Designing a nanobody against a DUF1659 domain-containing protein

The surface covered by this nanobody was mostly helical, with a hydrophobic stretch, acidic residues toward one end, and a loop and strand alongside. It belonged to a DUF1659 domain-containing protein from Eubacteriales, and the sequence used may be just one domain of that protein. Nothing was measured in the laboratory: all structures and all effects on binding were computed predictions.

Target sequence: MPVVASAKDTVMVVTYQIGLTAQGSPKLSQHSFPNVKSTSSDQDVYDVAAALYGLQDYPLISVRRDNRVDLTQ

Starting nanobody (VHH): QWQLVESGGGLVQAGGSLRLSCTASGFTVSSNPMGWYRQTAGNEREWVAWILTDGYTLYADSVKGRFTISRDNAKNTVYLQMNSLKPEDTAVYYCAALLKGEGEPTPSLYWGQGTPVTVSS

Here is the predicted structure of the unmutated complex.
Amino acid sequence: MPVVASAKDTVMVVTYQIGLTAQGSPKLSQHSFPNVKSTSSDQDVYDVAAALYGLQDYPLISVRRDNRVDLTQ
Amino acid sequence: QWQLVESGGGLVQAGGSLRLSCTASGFTVSSNPMGWYRQTAGNEREWVAWILTDGYTLYADSVKGRFTISRDNAKNTVYLQMNSLKPEDTAVYYCAALLKGEGEPTPSLYWGQGTPVTVSS
Repeated sequence: MPVVASAKDTVMVVTYQIGLTAQGSPKLSQHSFPNVKSTSSDQDVYDVAAALYGLQDYPLISVRRDNRVDLTQ
Repeated sequence: QWQLVESGGGLVQAGGSLRLSCTASGFTVSSNPMGWYRQTAGNEREWVAWILTDGYTLYADSVKGRFTISRDNAKNTVYLQMNSLKPEDTAVYYCAALLKGEGEPTPSLYWGQGTPVTVSS
């Protein structure tokens, strides 16, 4: 039987800087937003992520989109 | 010209519910990310909820499970249903839109005038 791919979850992972370590290196934090639709545009995801933390003076470091797919017969 | 008009704020006892409305003009709510922020005296505005163009919603941890953002595209209106309200939810609530202004490379946040919500203990 042929293998069928089905999209499951997309997770948006936002990394931002919350300060400095005692050694002066960036101190980072992450927040994950599960259940993002696989059809959500990358632009909307990025623009909203930037807006979430811009007013709190936490520099945005990265936005990552993790797509999960099941393979079954 | 873009406008955002909030309504539905007021005084409510802890444990109660309120529904905020935000009617947009000059742009469509289905074509732009829409959200809600809130602000207490002496503090910066903090995000509460967002709805993306495809209908995906996200919430601040402090309101998850209690607040629901939704929209009615026919009325060009966004809602915030607030349940199980706590005194900590007392704030001025602002409707927000991410809109790209003329000549700008990225969208900016645009705000309504805000609607005050007071939750008494």

Residues are numbered sequentially along each chain, without an antibody numbering scheme. In the starting model, binder residues P33, W50, L52, L58 and L98 gathered around target V48. The binder's framework also took part: W47 lay against target F33 and L52, while Y37, R45 and W111 covered target L55. In CDR2, T53 hydrogen-bonded to target D44, and D54 and Y56 reached the target loop. Each variant made one swap in the working design, the best binder found up to that point.

1. Y59F removed the hydroxyl from a CDR2 tyrosine that had no stable contact with the target. Predicted binding was essentially unchanged, and Y59 was kept. The phenylalanine only grazed target F33, which suggested that the hydroxyl had little to do at this edge of the interface.

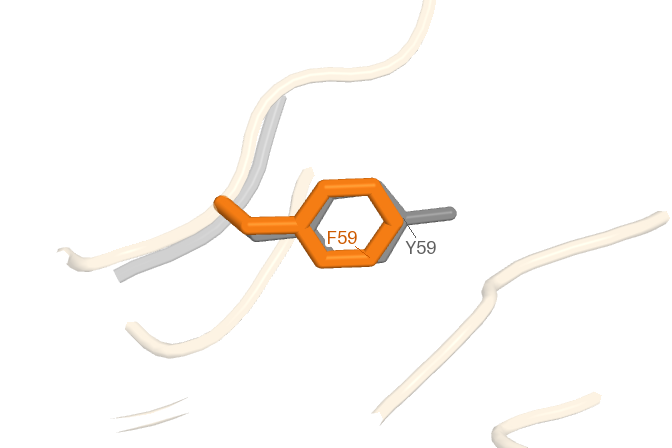
Y59F is shown with the old side chain gray and the new one orange; target residues, blue in close-ups, are too distant to appear here. These views use one predicted model apiece and draw its polar contacts as dashes; only those that persist from model to model count as bonds in the text.

2. W50I replaced the CDR2 tryptophan resting on target V48 with a smaller, branched side chain. The swap was predicted to impair binding and was dropped. The variant could not be placed on the target with confidence, so its contacts were unknown. Isoleucine may have been a poor match for the space filled by a broad, flat ring.

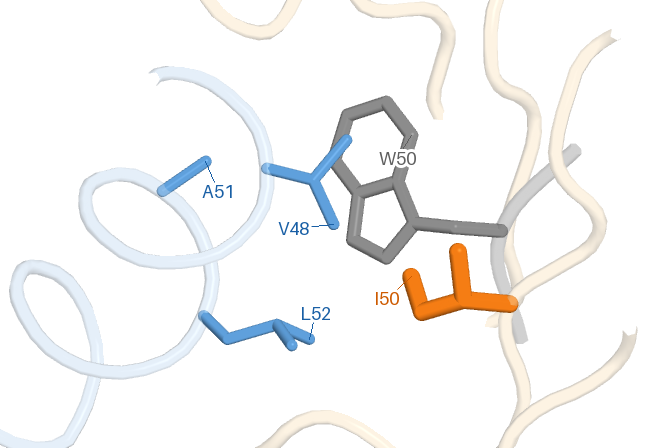
Binder swap W50I is shown beside target V48, A51 and L52.

3. K100R exchanged one positive residue for another in CDR3, where the lysine had made no lasting target contact. Predicted binding improved, and R100 entered the working design. The arginine formed a salt bridge with target D47, although binder L109 lost its contact with target A51. Since the charge was the same, the gain probably came from arginine's longer reach and its flat guanidinium group, which pairs well with a carboxylate.

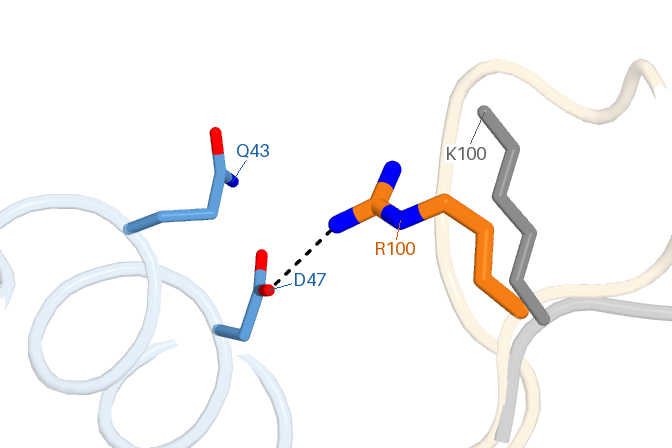
Binder swap K100R is shown with target Q43 and D47.

4. L52G removed the CDR2 side chain that lay against target D44, V45 and V48. Predicted binding was reduced, so the leucine stayed. No reliable bound structure emerged. Glycine would be expected to leave a gap over the helix and make the binder's backbone more flexible.

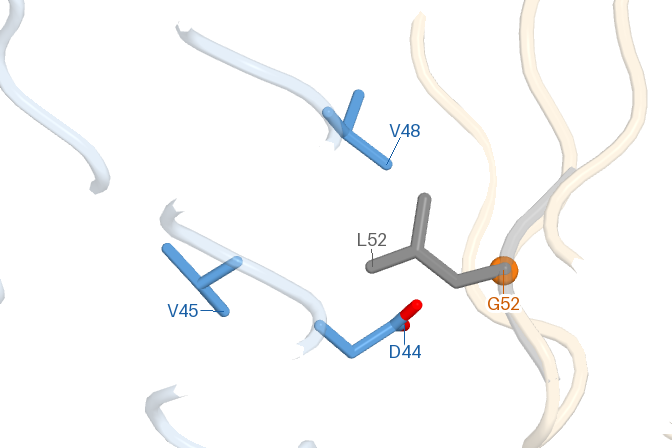
Target D44, V45 and V48 appear around binder swap L52G.

5. W50Y put a smaller aromatic ring with a hydroxyl in place of the tryptophan on target V48. This left predicted binding about the same, and W50 was retained. The tyrosine touched target V48 and L52. Elsewhere, binder R45 gained a backbone hydrogen bond to target Q56, and binder W47 met target Y53. Tyrosine seemed an adequate substitute, but the added contacts brought no clear advantage.

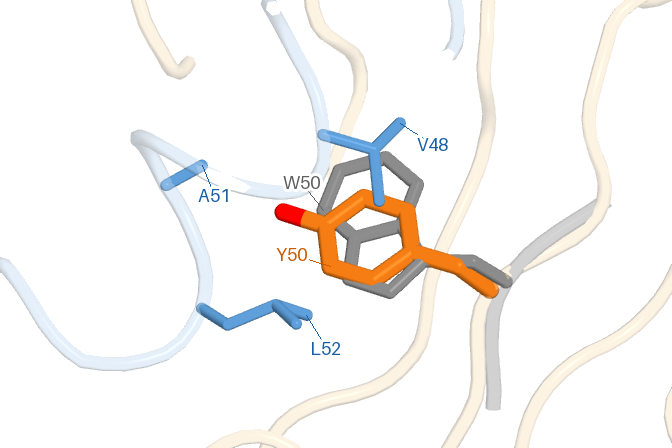
Binder swap W50Y is shown beside target V48, A51 and L52.

6. P33E introduced a negative charge in CDR1, where proline had touched target D44 and V48. Predicted binding fell sharply, and the swap was discarded. The model gave no dependable placement. A likely explanation was repulsion from target D44, together with the cost of burying a charge beside a valine.

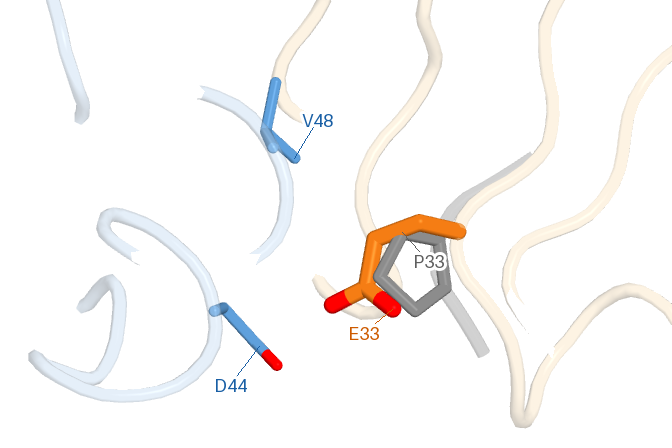
Binder swap P33E is shown with target D44 and V48.

7. D54N neutralized a CDR2 aspartate that made a backbone hydrogen bond to target K37 and both touched and hydrogen-bonded to target S40. It was predicted to impair binding severely, and D54 remained. The bound arrangement was too uncertain to read. Because asparagine is nearly the same size, the loss pointed to charge or hydrogen-bonding pattern, perhaps including attraction to the nearby target K37.

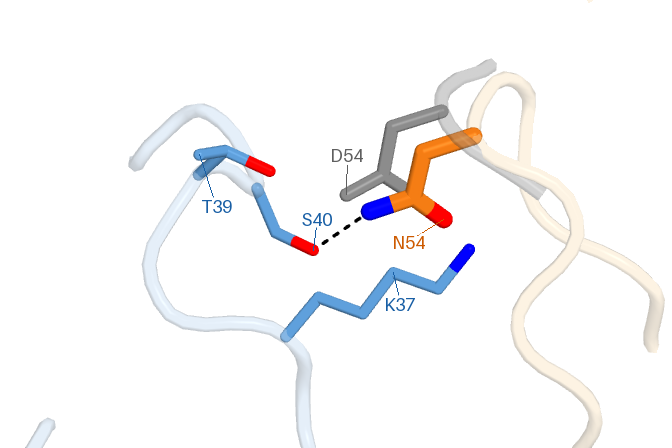
Target K37, T39 and S40 are drawn beside binder swap D54N.

8. R100N put a short, neutral amide in place of the arginine paired with target D47. Predicted binding was greatly reduced, so R100 stayed. No trustworthy complex was obtained, but asparagine cannot form a salt bridge and probably fell short of the acidic side chain altogether.

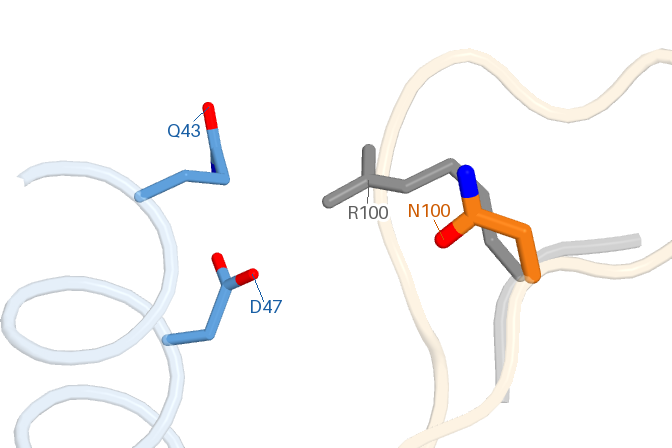
Binder swap R100N is shown with target Q43 and D47.

9. D54S shortened and neutralized the aspartate that bonded to target K37 and S40. The variant had reduced predicted binding and was set aside. Its position on the target was unresolved. Serine can form hydrogen bonds, but like asparagine it apparently could not stand in for the carboxylate at this loop.

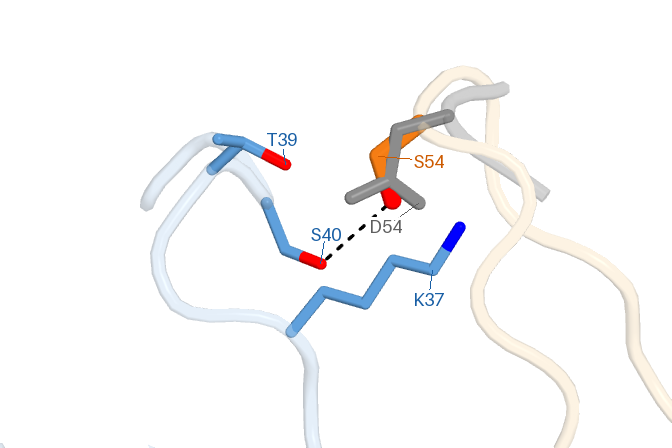
Target K37, T39 and S40 are drawn beside binder swap D54S.

10. L98W enlarged a CDR3 leucine nestled against target D47, V48 and A51. A large reduction in predicted binding followed, and L98 was kept. The model did not settle on a convincing complex. The leucine already sat close against the helix, so there was probably too little room for an indole ring.

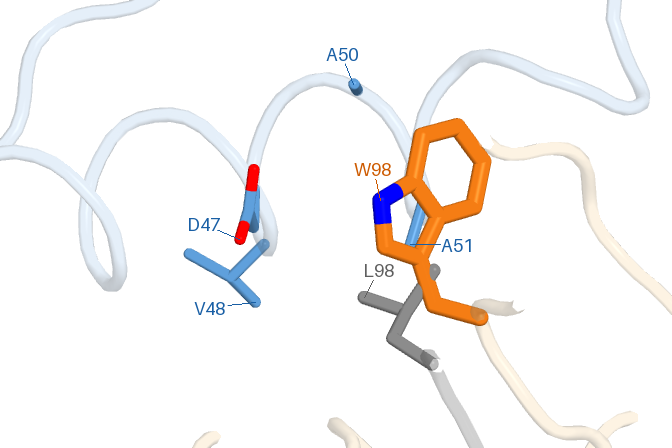
Binder swap L98W is shown among target D47, V48, A50 and A51.

11. Y56S trimmed a CDR2 tyrosine that lay on target N35 and V36 and hydrogen-bonded to the backbone of target P34. Predicted binding was greatly improved, and S56 joined R100 in the working design. The serine still touched target V36 and now bonded to the backbone of target K37. Binder D54 gave up its earlier hydrogen bonds, bonding instead to target T39 and the backbone of target S40. In the framework, R45 gained a backbone hydrogen bond to target Q56, and W47 gained packing and a hydrogen bond with target Y53. The smaller residue may have let the whole nanobody settle more favorably.

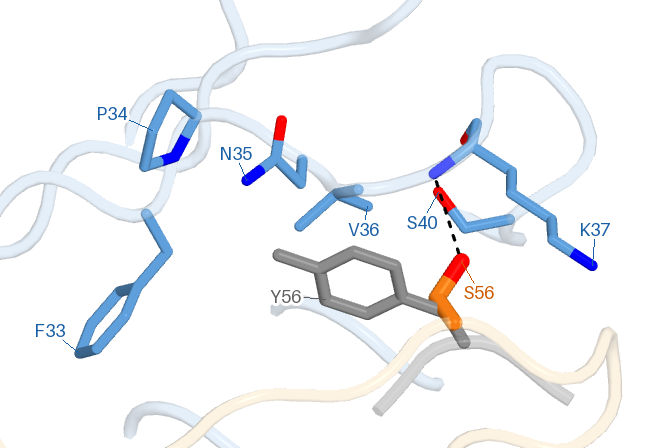
Binder swap Y56S is shown with target F33 through K37 and S40.

12. L58Y placed a larger, aromatic residue in CDR2, where leucine now rested on target strand residues M12 and F33. This was predicted to impair binding strongly and was not adopted. With no credible bound structure to inspect, crowding by the rigid ring was a plausible but unconfirmed cause.

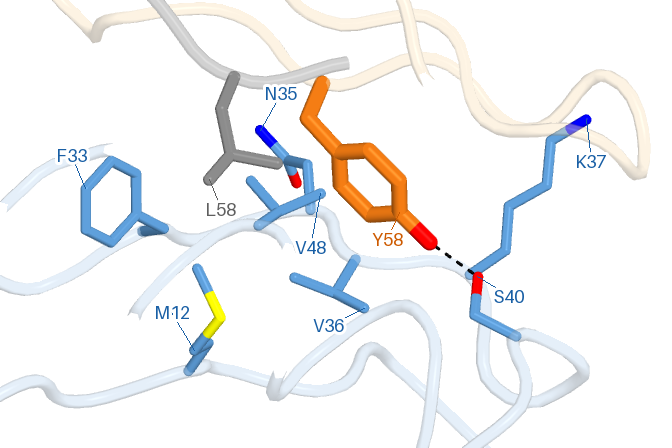
Binder swap L58Y is shown with target residues including M12, F33, V36 and V48.

13. L52Q substituted a polar amide for the binder leucine lying against target D44 and V48. Predicted binding dropped steeply, and the leucine was retained. The new contacts could not be established. Glutamine preserved much of the bulk, so the result suggested that covering target V48 called for a nonpolar surface here.

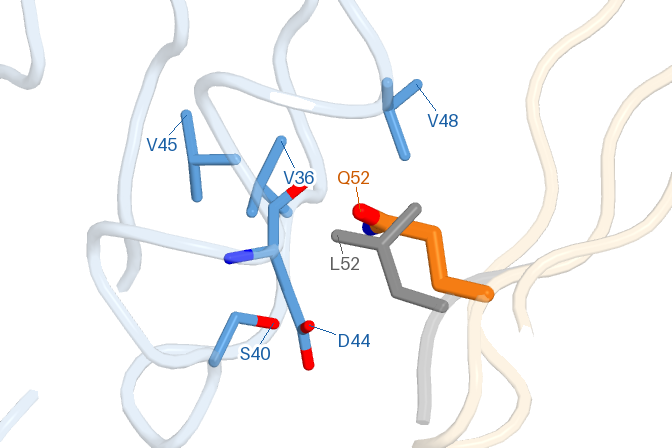
Target V36, S40, D44, V45 and V48 surround binder swap L52Q.

14. Y59L removed the aromatic ring from a tyrosine that by now lightly brushed target F33. There was no appreciable change in predicted binding, and Y59 stayed. Leucine made the same glancing contact. As with phenylalanine, the position seemed too peripheral to matter much.

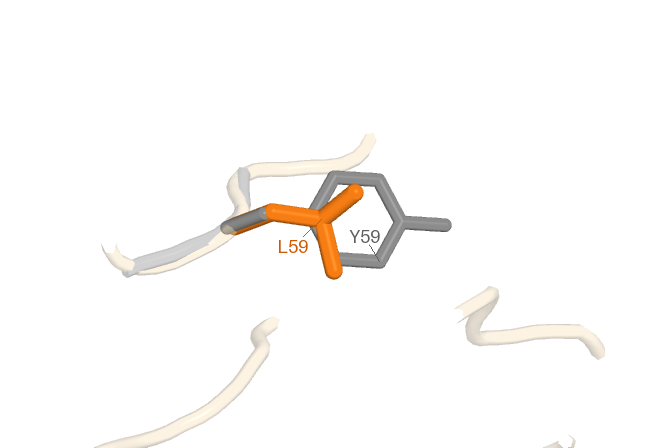
Binder swap Y59L is shown with no target residue near enough to draw.

15. D54N was made again, now alongside S56, with the aspartate touching target K37, T39 and S40 and hydrogen-bonding to T39 and the S40 backbone. Predicted binding was reduced, and D54 was kept. The asparagine bonded to target T39 and S40 and lay against S40, while binder S56 also gained a bond to S40. These neutral bonds apparently did not make up for losing the charge and the contact with target K37. The penalty was milder than before, suggesting that it depended on neighboring residues.

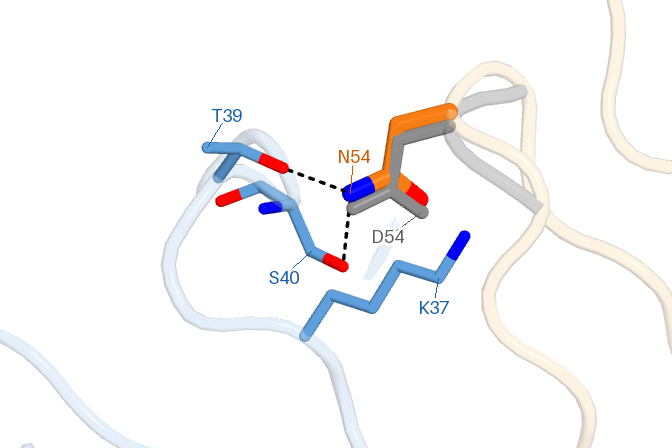
Binder swap D54N is shown with target K37, T39 and S40.

16. W50F replaced the tryptophan on target V48 with a ring lacking any polar group. Predicted binding was much reduced, so W50 remained. Phenylalanine touched target V48 and L52, and binder D54 and S56 gained hydrogen bonds to the target loop. However, binder R45 lost its bond to target Q56, and binder W47 lost its hold on target Y53. The nanobody may have shifted toward the loop at the framework's expense. Tyrosine's earlier tolerance could reflect its polar group or the different working design in which it was tried.

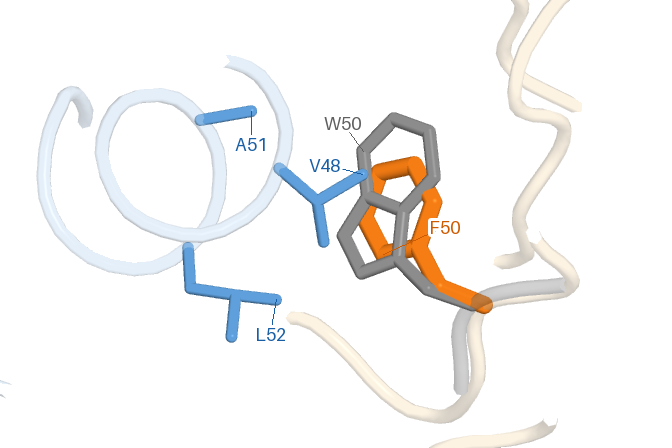
Binder swap W50F is shown beside target V48, A51 and L52.

17. L58V shortened the leucine resting on target M12 and F33. Predicted binding held about level, and the working design kept L58. Valine reached only F33. Binder W50 picked up target A51 and binder L52 picked up target V45, while binder W47 lost its hydrogen bond to target Y53 and binder L109 left A51. These changes may have balanced out, at a site that seemed to accept a smaller residue more readily than a larger one.

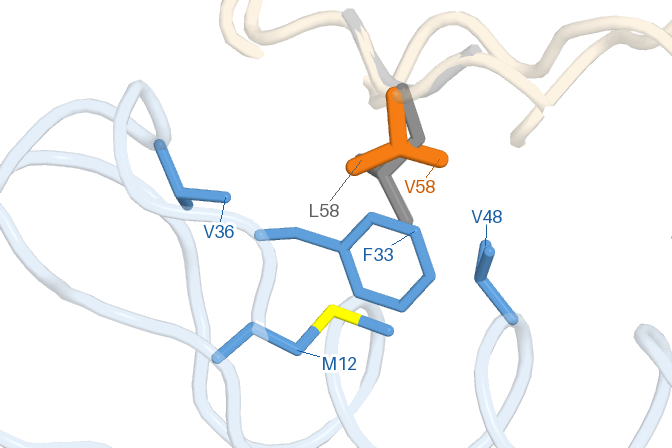
Target M12, F33, V36 and V48 appear around binder swap L58V.

18. P33N put a neutral amide in place of the CDR1 proline touching target V48. Predicted binding was effectively unchanged, and P33 stayed. Asparagine touched target D44 and V48 and hydrogen-bonded to D44, but binder T53 lost its backbone bond to that residue. Binder L52 gained contact with target V45, while the hydrogen bond from binder W47 to target Y53 and the contact of binder L109 with target A51 disappeared. The trade appeared even, and the contrast with glutamate suggested that charge or length had been the problem there.

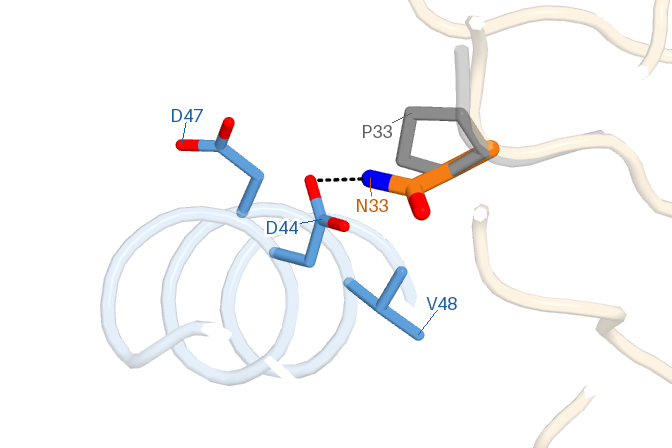
Binder swap P33N is shown with target D44, D47 and V48.

19. L52N exchanged the binder leucine on target D44 and V48 for a polar residue of similar shape. The swap was predicted to impair binding greatly and was rejected. No well-defined complex resulted. Together with glycine and glutamine, it supported the inference that this position needed a hydrophobic side chain.

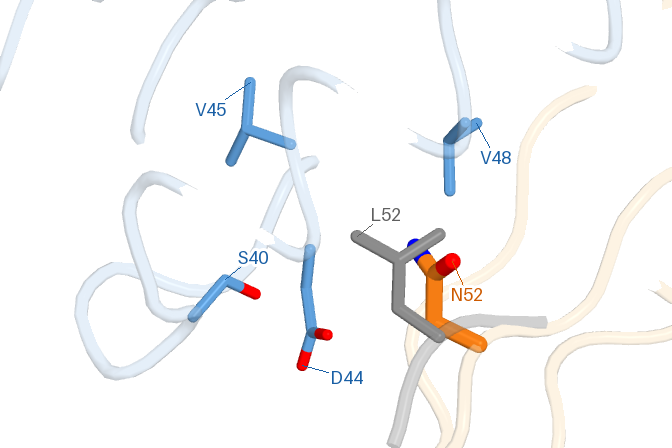
Target S40, D44, V45 and V48 surround binder swap L52N.

The best design overall was variant 11, which carried K100R and Y56S. Its predicted binding was greatly improved over the start, although its interface was modelled with only moderate confidence.

Final nanobody: QWQLVESGGGLVQAGGSLRLSCTASGFTVSSNPMGWYRQTAGNEREWVAWILTDGSTLYADSVKGRFTISRDNAKNTVYLQMNSLKPEDTAVYYCAALLRGEGEPTPSLYWGQGTPVTVSS

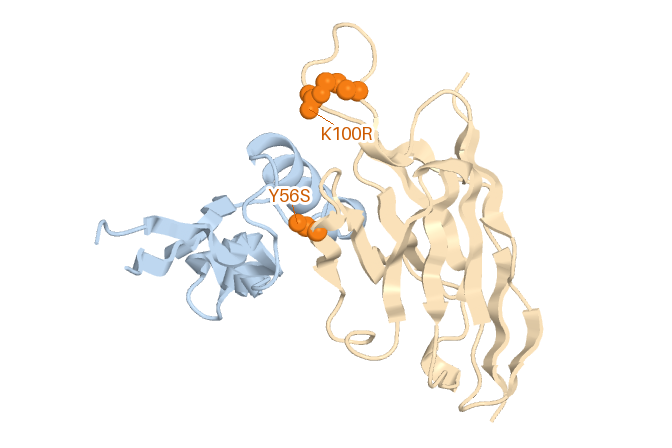
The final complex is shown with the target pale blue, the binder pale orange, and the changed side chains R100 and S56 as orange spheres.

For this target, the predictions favored a closely fitted, largely nonpolar cover over V48 and its neighbors. On the binder, that meant leucine at 52 and 98, leucine or valine at 58, and proline or a neutral asparagine at 33. Tryptophan suited position 50, with tyrosine comparable in the one setting tried. Binder Y37, W47 and W111 extended the cover toward target Y53 and L55, and binder T53 bonded to target D44, though none of these was varied.

Around that core, the predictions favored arginine at binder position 100 to pair with target D47, aspartate at 54 against the target loop, and a small serine at 56 beside the loop's backbone. Position 59 was tolerant. They disfavored glycine or amides at 52, large rings at 58 and 98, isoleucine or phenylalanine at 50, glutamate at 33, and removal of the charge at 54 or 100.